User: The target is the tRNA threonylcarbamoyladenosine biosynthesis protein TsaE from Candidatus Doudnabacteria.

Target sequence: MEKISLNEIDDFAKKLAKELKGGEILALVGDLGSGKTTFTKALGKALNIKANIISPTFILMNVFPAKLPGQKGKPIYLYHLDLYRTKNFREVKALGITEVWGEKDTVTVIEWADKIKKYLPKEARFIYFKTSKERSVP

Starting minibinder: MKVVKLKVPIEGDIPIKTLKNIAEVEIENYVAENPEEMKGYRLFLFIISVKDGYLNIDAYFVQ

Folding the sequences together gives this model.
Amino acid sequence: MEKISLNEIDDFAKKLAKELKGGEILALVGDLGSGKTTFTKALGKALNIKANIISPTFILMNVFPAKLPGQKGKPIYLYHLDLYRTKNFREVKALGITEVWGEKDTVTVIEWADKIKKYLPKEARFIYFKTSKERSVP
Amino acid sequence: MKVVKLKVPIEGDIPIKTLKNIAEVEIENYVAENPEEMKGYRLFLFIISVKDGYLNIDAYFVQ
């Protein structure tokens, strides 16, 4: 049985963080347990976020001051959304995210982004997490 | 960790589900066309985005 190690998620998160320039919208897609939240925590660490990042299931969105390592520590805000409990786009719009996403001083990470895929800007980057052909629950 | 970058010309507004399927086919083709390079590697994740009339595909492989 093979599984993706935490080191591989960390390595990917560090590599991606170096490429971020500001304005990116990262739409995370994958089954439950595929590594979306683990990746978001690793990305936050790579962006020098001091707070403990947990999924914002209750309030849908958290915002963290962060720094872009590939842009000489440029300050930005990381917006972290978890749309698992979201029923419609109106709830997402009410958070104010559509007024800020894409701005050069932001990076937006959206878990369960397929719930609003029709409303995401064209430049959104969809990240598809793959696991082995089967879930690893024997 | 190995990164394979692919770029596919596209026209018009293509649904994201179709773009995902195109990306998966292109990744599979690359692996099939480069068996020695890709021996022992497995697809970990891939990223797709659309810019300037191209589907951009970044495929991340691990051993």

Model: Every structure and binding effect described here is computed rather than measured.

User: What do the binder edits p.Ile16Gln and p.Arg42Lys do?

Model: The predicted effect is neutral, so the start remains the running best. In binder helix 1, Gln16 keeps Ile16's contact with target Phe126 but trades packing against Lys117 for a hydrogen bond to Tyr128. On strand 2, Lys42 loses arginine's salt bridge to target Glu2, suggesting that this pairing is dispensable.

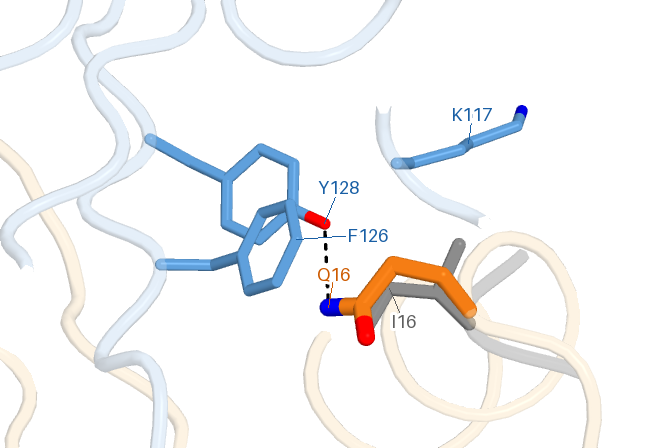
The edit p.Ile16Gln, old side chain gray and new orange, with target Lys117, Phe126 and Tyr128 in blue. Each close-up shows one of several predicted models, with close polar atoms joined by dashes; the text goes by what most predictions agree on, which may be fewer bonds.

User: What about p.Lys20Phe with p.Tyr60Asp?

Model: This design ranks far worse and cannot be placed reliably on the target. In the running best, binder Lys20 lies against target Tyr128, and Tyr60, on binder strand 3, covers target Phe12 and Lys15. A short, charged aspartate probably suits that phenyl ring poorly, though either edit could be responsible.

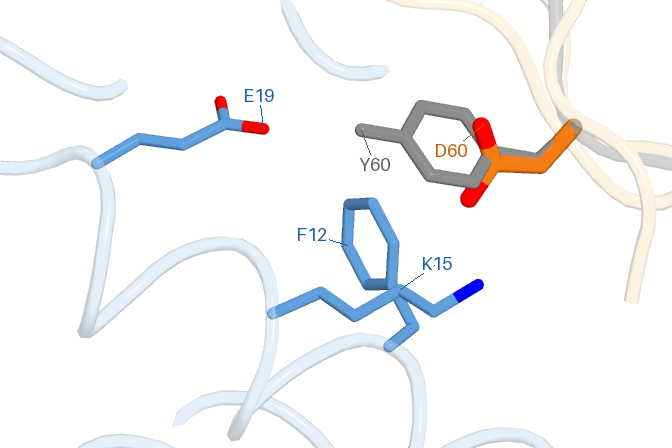
The edit p.Tyr60Asp with target Phe12, Lys15 and Glu19.

User: And p.Leu45Met with p.Asp58Asn?

Model: The predicted effect is strongly negative, leaving the binding geometry uncertain. Binder Leu45, on strand 2, normally nestles among target Phe12, Ile127 and Phe129, while binder Asp58, on strand 3, has no lasting target contact. Flexible methionine may fit that hydrophobic site less well, but its effect is not isolated.

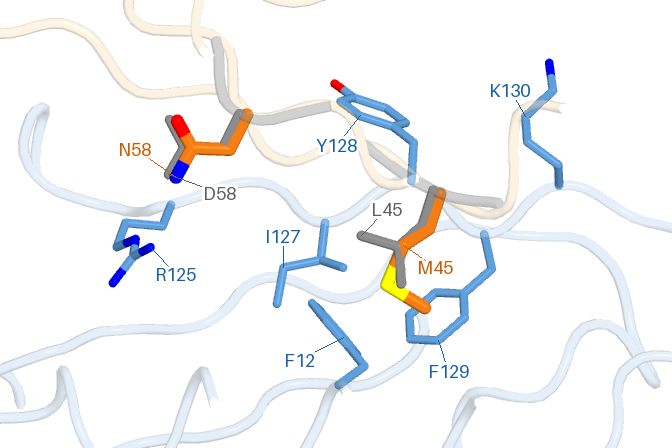
The edits p.Leu45Met and p.Asp58Asn with target residues including Phe12, Ile127 and Phe129.

User: How do p.Ile16Val and p.Phe46Leu fare?

Model: They make a poorer predicted binder. The shorter Val16 no longer reaches target Lys117. On strand 2, Leu46 retains its packing and backbone hydrogen bond with target Tyr128 but loses the ring's contact with Lys130. Both edits remove hydrophobic surface, which may loosen the fit.

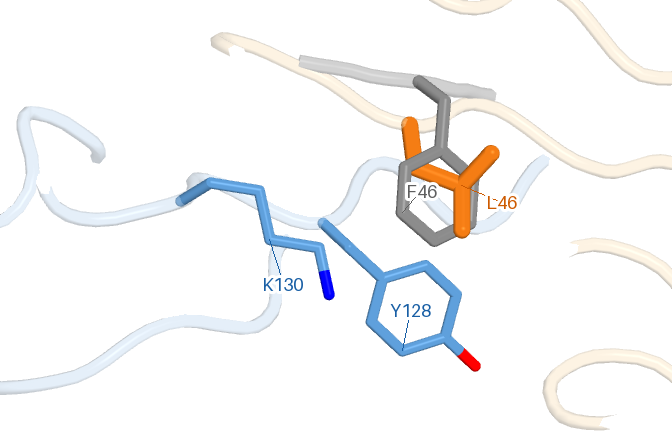
The edit p.Phe46Leu with target Tyr128 and Lys130.

User: What happens with p.Phe44Arg and p.Ile47Leu?

Model: The design underperforms in silico. On binder strand 2, Phe44 rests against target Ile4, Glu8, Ile9 and Phe12. Arginine replaces that packing with a salt bridge to target Glu8 and hydrogen bonds to the Ser34 and Lys130 backbones. Binder Leu47 still meets target Phe12 and Ile127, so the likelier cost is putting a charge into a largely greasy site.

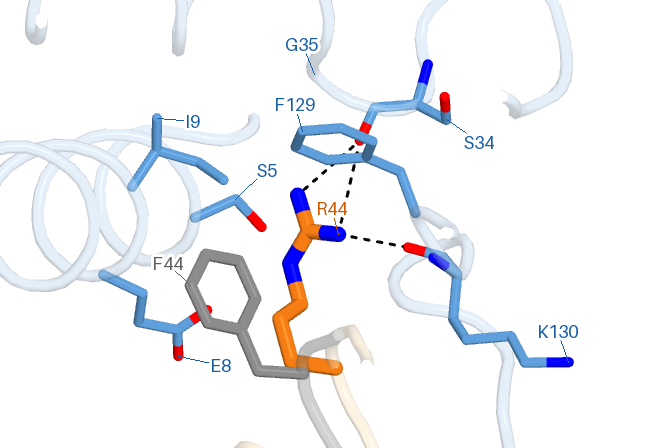
The edit p.Phe44Arg with target residues including Glu8, Ser34 and Lys130.

User: And p.Phe44Met with p.Ile47Val?

Model: This pair is predicted to improve binding, and both edits enter the running best. Met44 lies against target Ile4 and Glu8 and keeps the backbone hydrogen bond to Lys130, while Val47 retains target Phe12 and Ile127. Smaller nonpolar side chains may settle more easily here, but no new contact explains the gain.

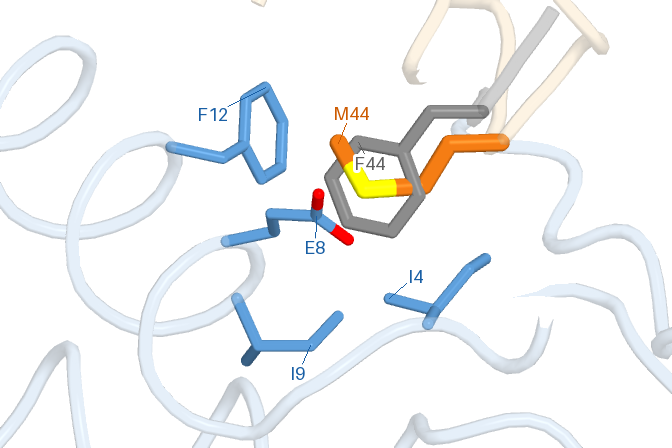
The edit p.Phe44Met with target Ile4, Glu8, Ile9 and Phe12.

User: From there, what do p.Ile16Met and p.Phe46Leu do?

Model: They are predicted to impair binding greatly. Met16 keeps target Phe126 but loses Lys117. Leu46 preserves the backbone hydrogen bond to target Tyr128 without packing against it, suggesting that strand pairing needs side-chain support.

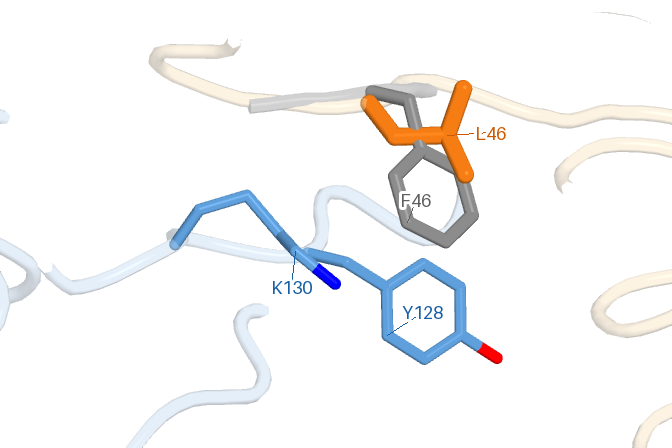
The edit p.Phe46Leu beside target Tyr128 and Lys130.

User: What about p.Met44Tyr with p.Phe46Met?

Model: The result is a much poorer predicted binder, with no dependable bound arrangement. Tyrosine brings bulk and a hydroxyl to the position facing target Ile4 and Glu8, while methionine replaces the ring lying against target Tyr128. Either could disturb the paired strands.

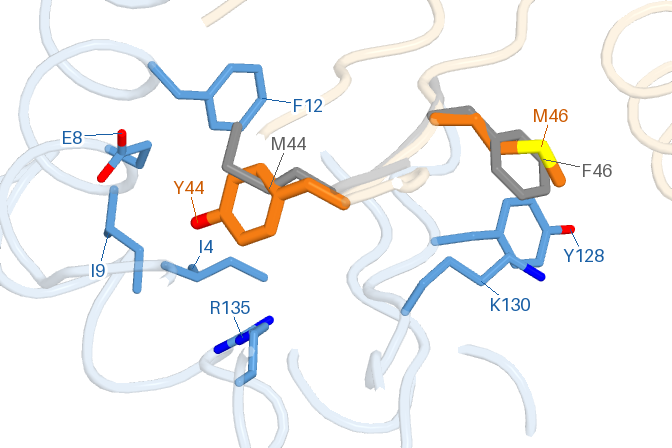
The edits p.Met44Tyr and p.Phe46Met with target residues including Ile4, Glu8 and Tyr128.

User: How do p.Met1Asn and p.Arg42Asn compare?

Model: The design ranks about the same, and neither edit is kept. At the binder's amino terminus, Asn1 gives up packing against target Asp11 and Phe12 and only grazes Glu8. Binder position 42 switches from target Lys3 to Arg135. Gains elsewhere, including a backbone hydrogen bond between binder Leu43 and target Arg135, may offset the losses.

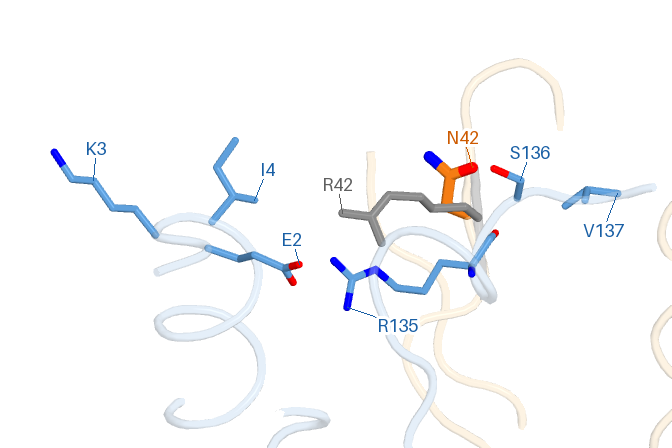
The edit p.Arg42Asn with target residues including Lys3 and Arg135.

User: And p.Phe46Leu with p.Tyr60Arg?

Model: This design underperforms badly in silico, and its placement is too uncertain to assign contacts. It removes two binder rings, one against target Tyr128 and one against target Phe12 and Lys15. Lost aromatic packing is a plausible cause, and arginine may also repel that lysine.

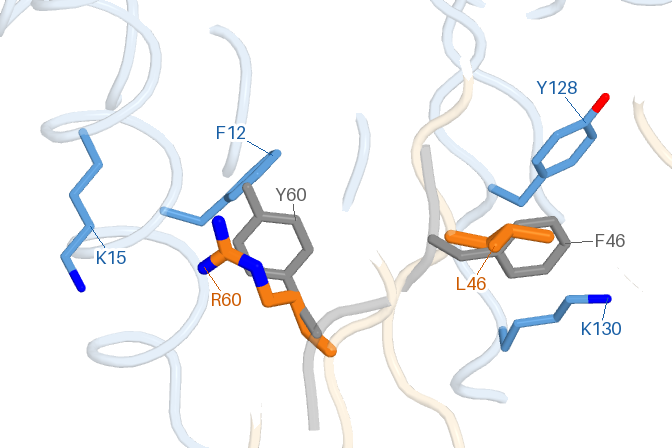
The edits p.Phe46Leu and p.Tyr60Arg with target Phe12, Lys15, Tyr128 and Lys130.

User: What do p.Val3Ile and p.Lys17Asp do?

Model: The predicted effect is strongly positive, and both join the running best. In binder helix 1, Lys17 only brushes the like-charged target Lys117, whereas Asp17 rests against it and forms a salt bridge. On strand 1, the larger Ile3 turns a glancing contact with target Lys15 into packing. Complementary charge and a closer fit may both contribute.

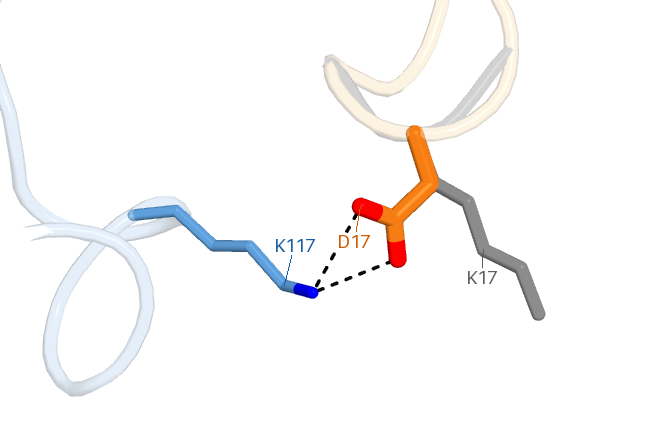
The edit p.Lys17Asp with target Lys117.

User: What about p.Arg42Lys with p.Leu45Phe?

Model: It ranks far worse than the new running best. Lys42 keeps target Arg135 but loses Ser136. Phe45 touches target Phe12 and Phe129 as leucine does, yet binder Ile3 loses its packing against target Lys15. The bulkier ring may shift the interface.

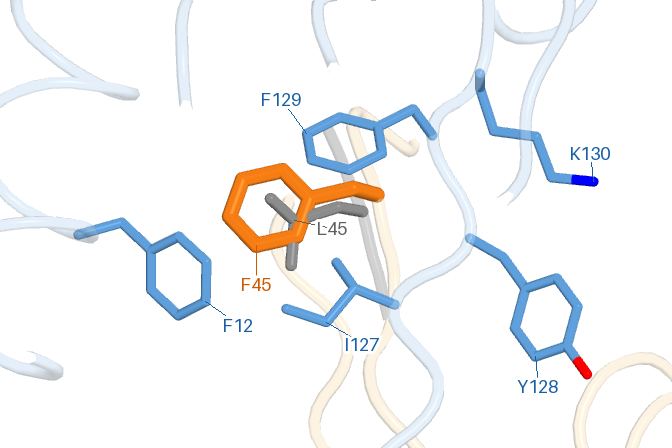
The edit p.Leu45Phe with target residues including Phe12, Ile127 and Phe129.

User: And p.Leu43Arg with p.Ser49Asn?

Model: These strand 2 edits are predicted to impair binding. Binder Leu43 lies along target Lys130, whereas Arg43 puts a positive charge near it. Repulsion may outweigh Asn49's closer contact with target Arg125, which serine only skims.

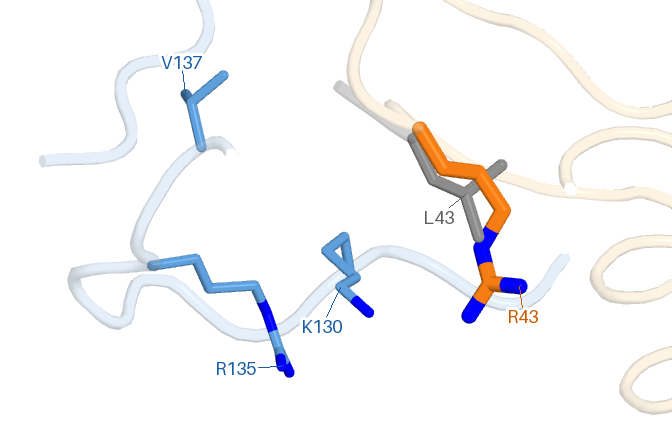
The edit p.Leu43Arg with target Lys130, Arg135 and Val137.

User: How do p.Met1Ile and p.Leu45Phe fare?

Model: They give a far poorer predicted binder. Ile1 settles against target Glu8, where methionine makes only light contact, and Phe45 again retains target Phe12 and Phe129. These contacts do not explain the drop, but Phe45 accompanying a large loss with different partner edits suggests a site sensitive to shape.

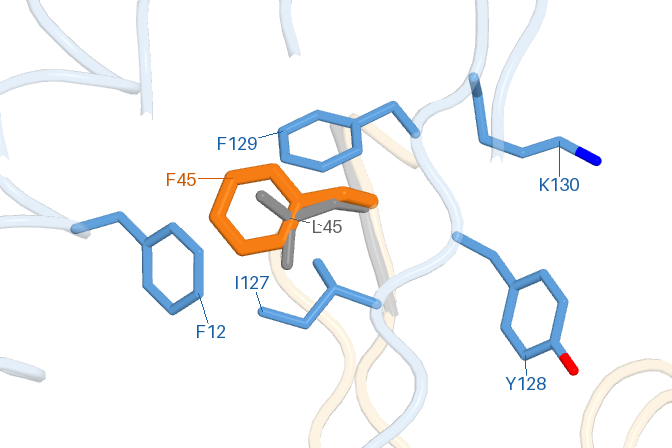
The edit p.Leu45Phe amid target residues including Phe12 and Phe129.

User: What happens with p.Lys20Phe and p.Arg42Glu?

Model: The predicted effect is negative. In helix 1, Phe20 keeps target Tyr128 and adds Phe126, but binder Ile48 loses its contact with that tyrosine. Glu42 gives up target Arg135 and Ser136 and just grazes Glu134. The added aromatic contact apparently fails to compensate.

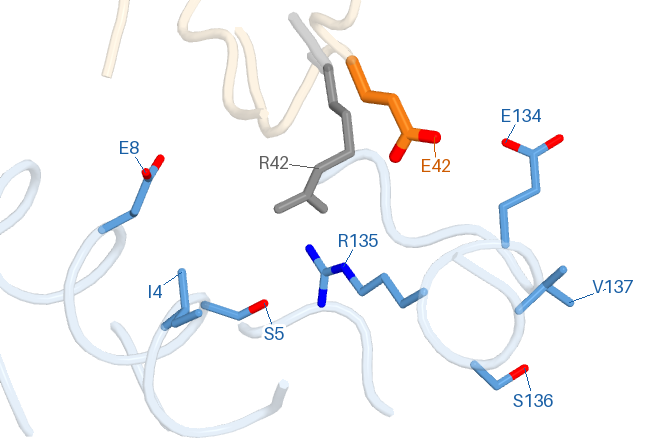
The edit p.Arg42Glu with target residues including Glu134, Arg135 and Ser136.

User: And p.Asp17Tyr with p.Val62His?

Model: The design ranks much worse. Tyr17 loses the salt bridge to target Lys117 and hardly reaches it. On strand 3, His62 keeps valine's packing against target Glu8 and adds a hydrogen bond. The missing charge pair is the likelier cause, although histidine could contribute.

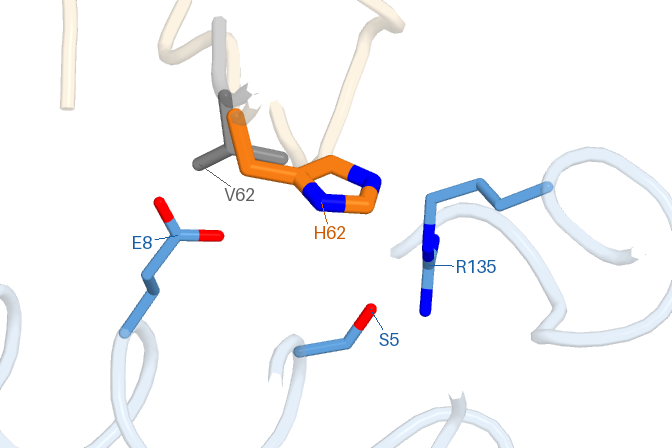
The edit p.Val62His with target Ser5, Glu8 and Arg135.

User: Which design is best overall?

Model: The one carrying p.Val3Ile, p.Lys17Asp, p.Phe44Met and p.Ile47Val, which ranks far better than the start and has a confidently predicted interface.

Final sequence: MKIVKLKVPIEGDIPIDTLKNIAEVEIENYVAENPEEMKGYRLMLFVISVKDGYLNIDAYFVQ

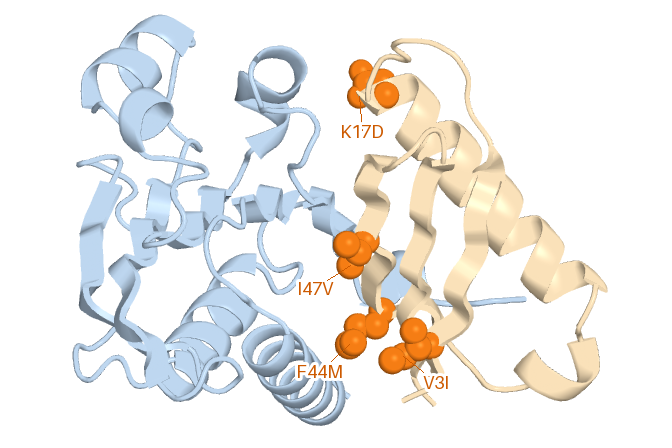
The final complex, target pale blue and binder pale orange, with side chains that differ from the start as orange spheres.

User: What does this target want from a binder?

Model: The predictions favor a strand that pairs with the target's own, with binder positions 44, 46 and 48 hydrogen-bonding to the backbones of target Lys130, Tyr128 and Phe126. Moderately sized nonpolar binder residues, Met44, Leu45 and Val47, cover the target patch around Ile9, Phe12, Ile127 and Phe129. Aromatic rings are favored at binder 46, against target Tyr128, and at binder 60, against target Phe12 and Lys15.

Around that core, the predictions favor binder Ile16 and Asp17 at target Lys117, binder Ile3 at target Lys15, and binder Leu43 at target Lys130. Binder Asp13 and Glu24 add salt bridges to target Lys122 and Lys130, while binder positions 1 and 42 tolerate some change.

Because the edits come in pairs, individual preferences remain inferences. With that caution, the predictions argue against replacing the binder's Leu45 with methionine or phenylalanine, removing its rings at 46 or 60, placing arginine at 43 or 44, or giving up the negative charge at 17.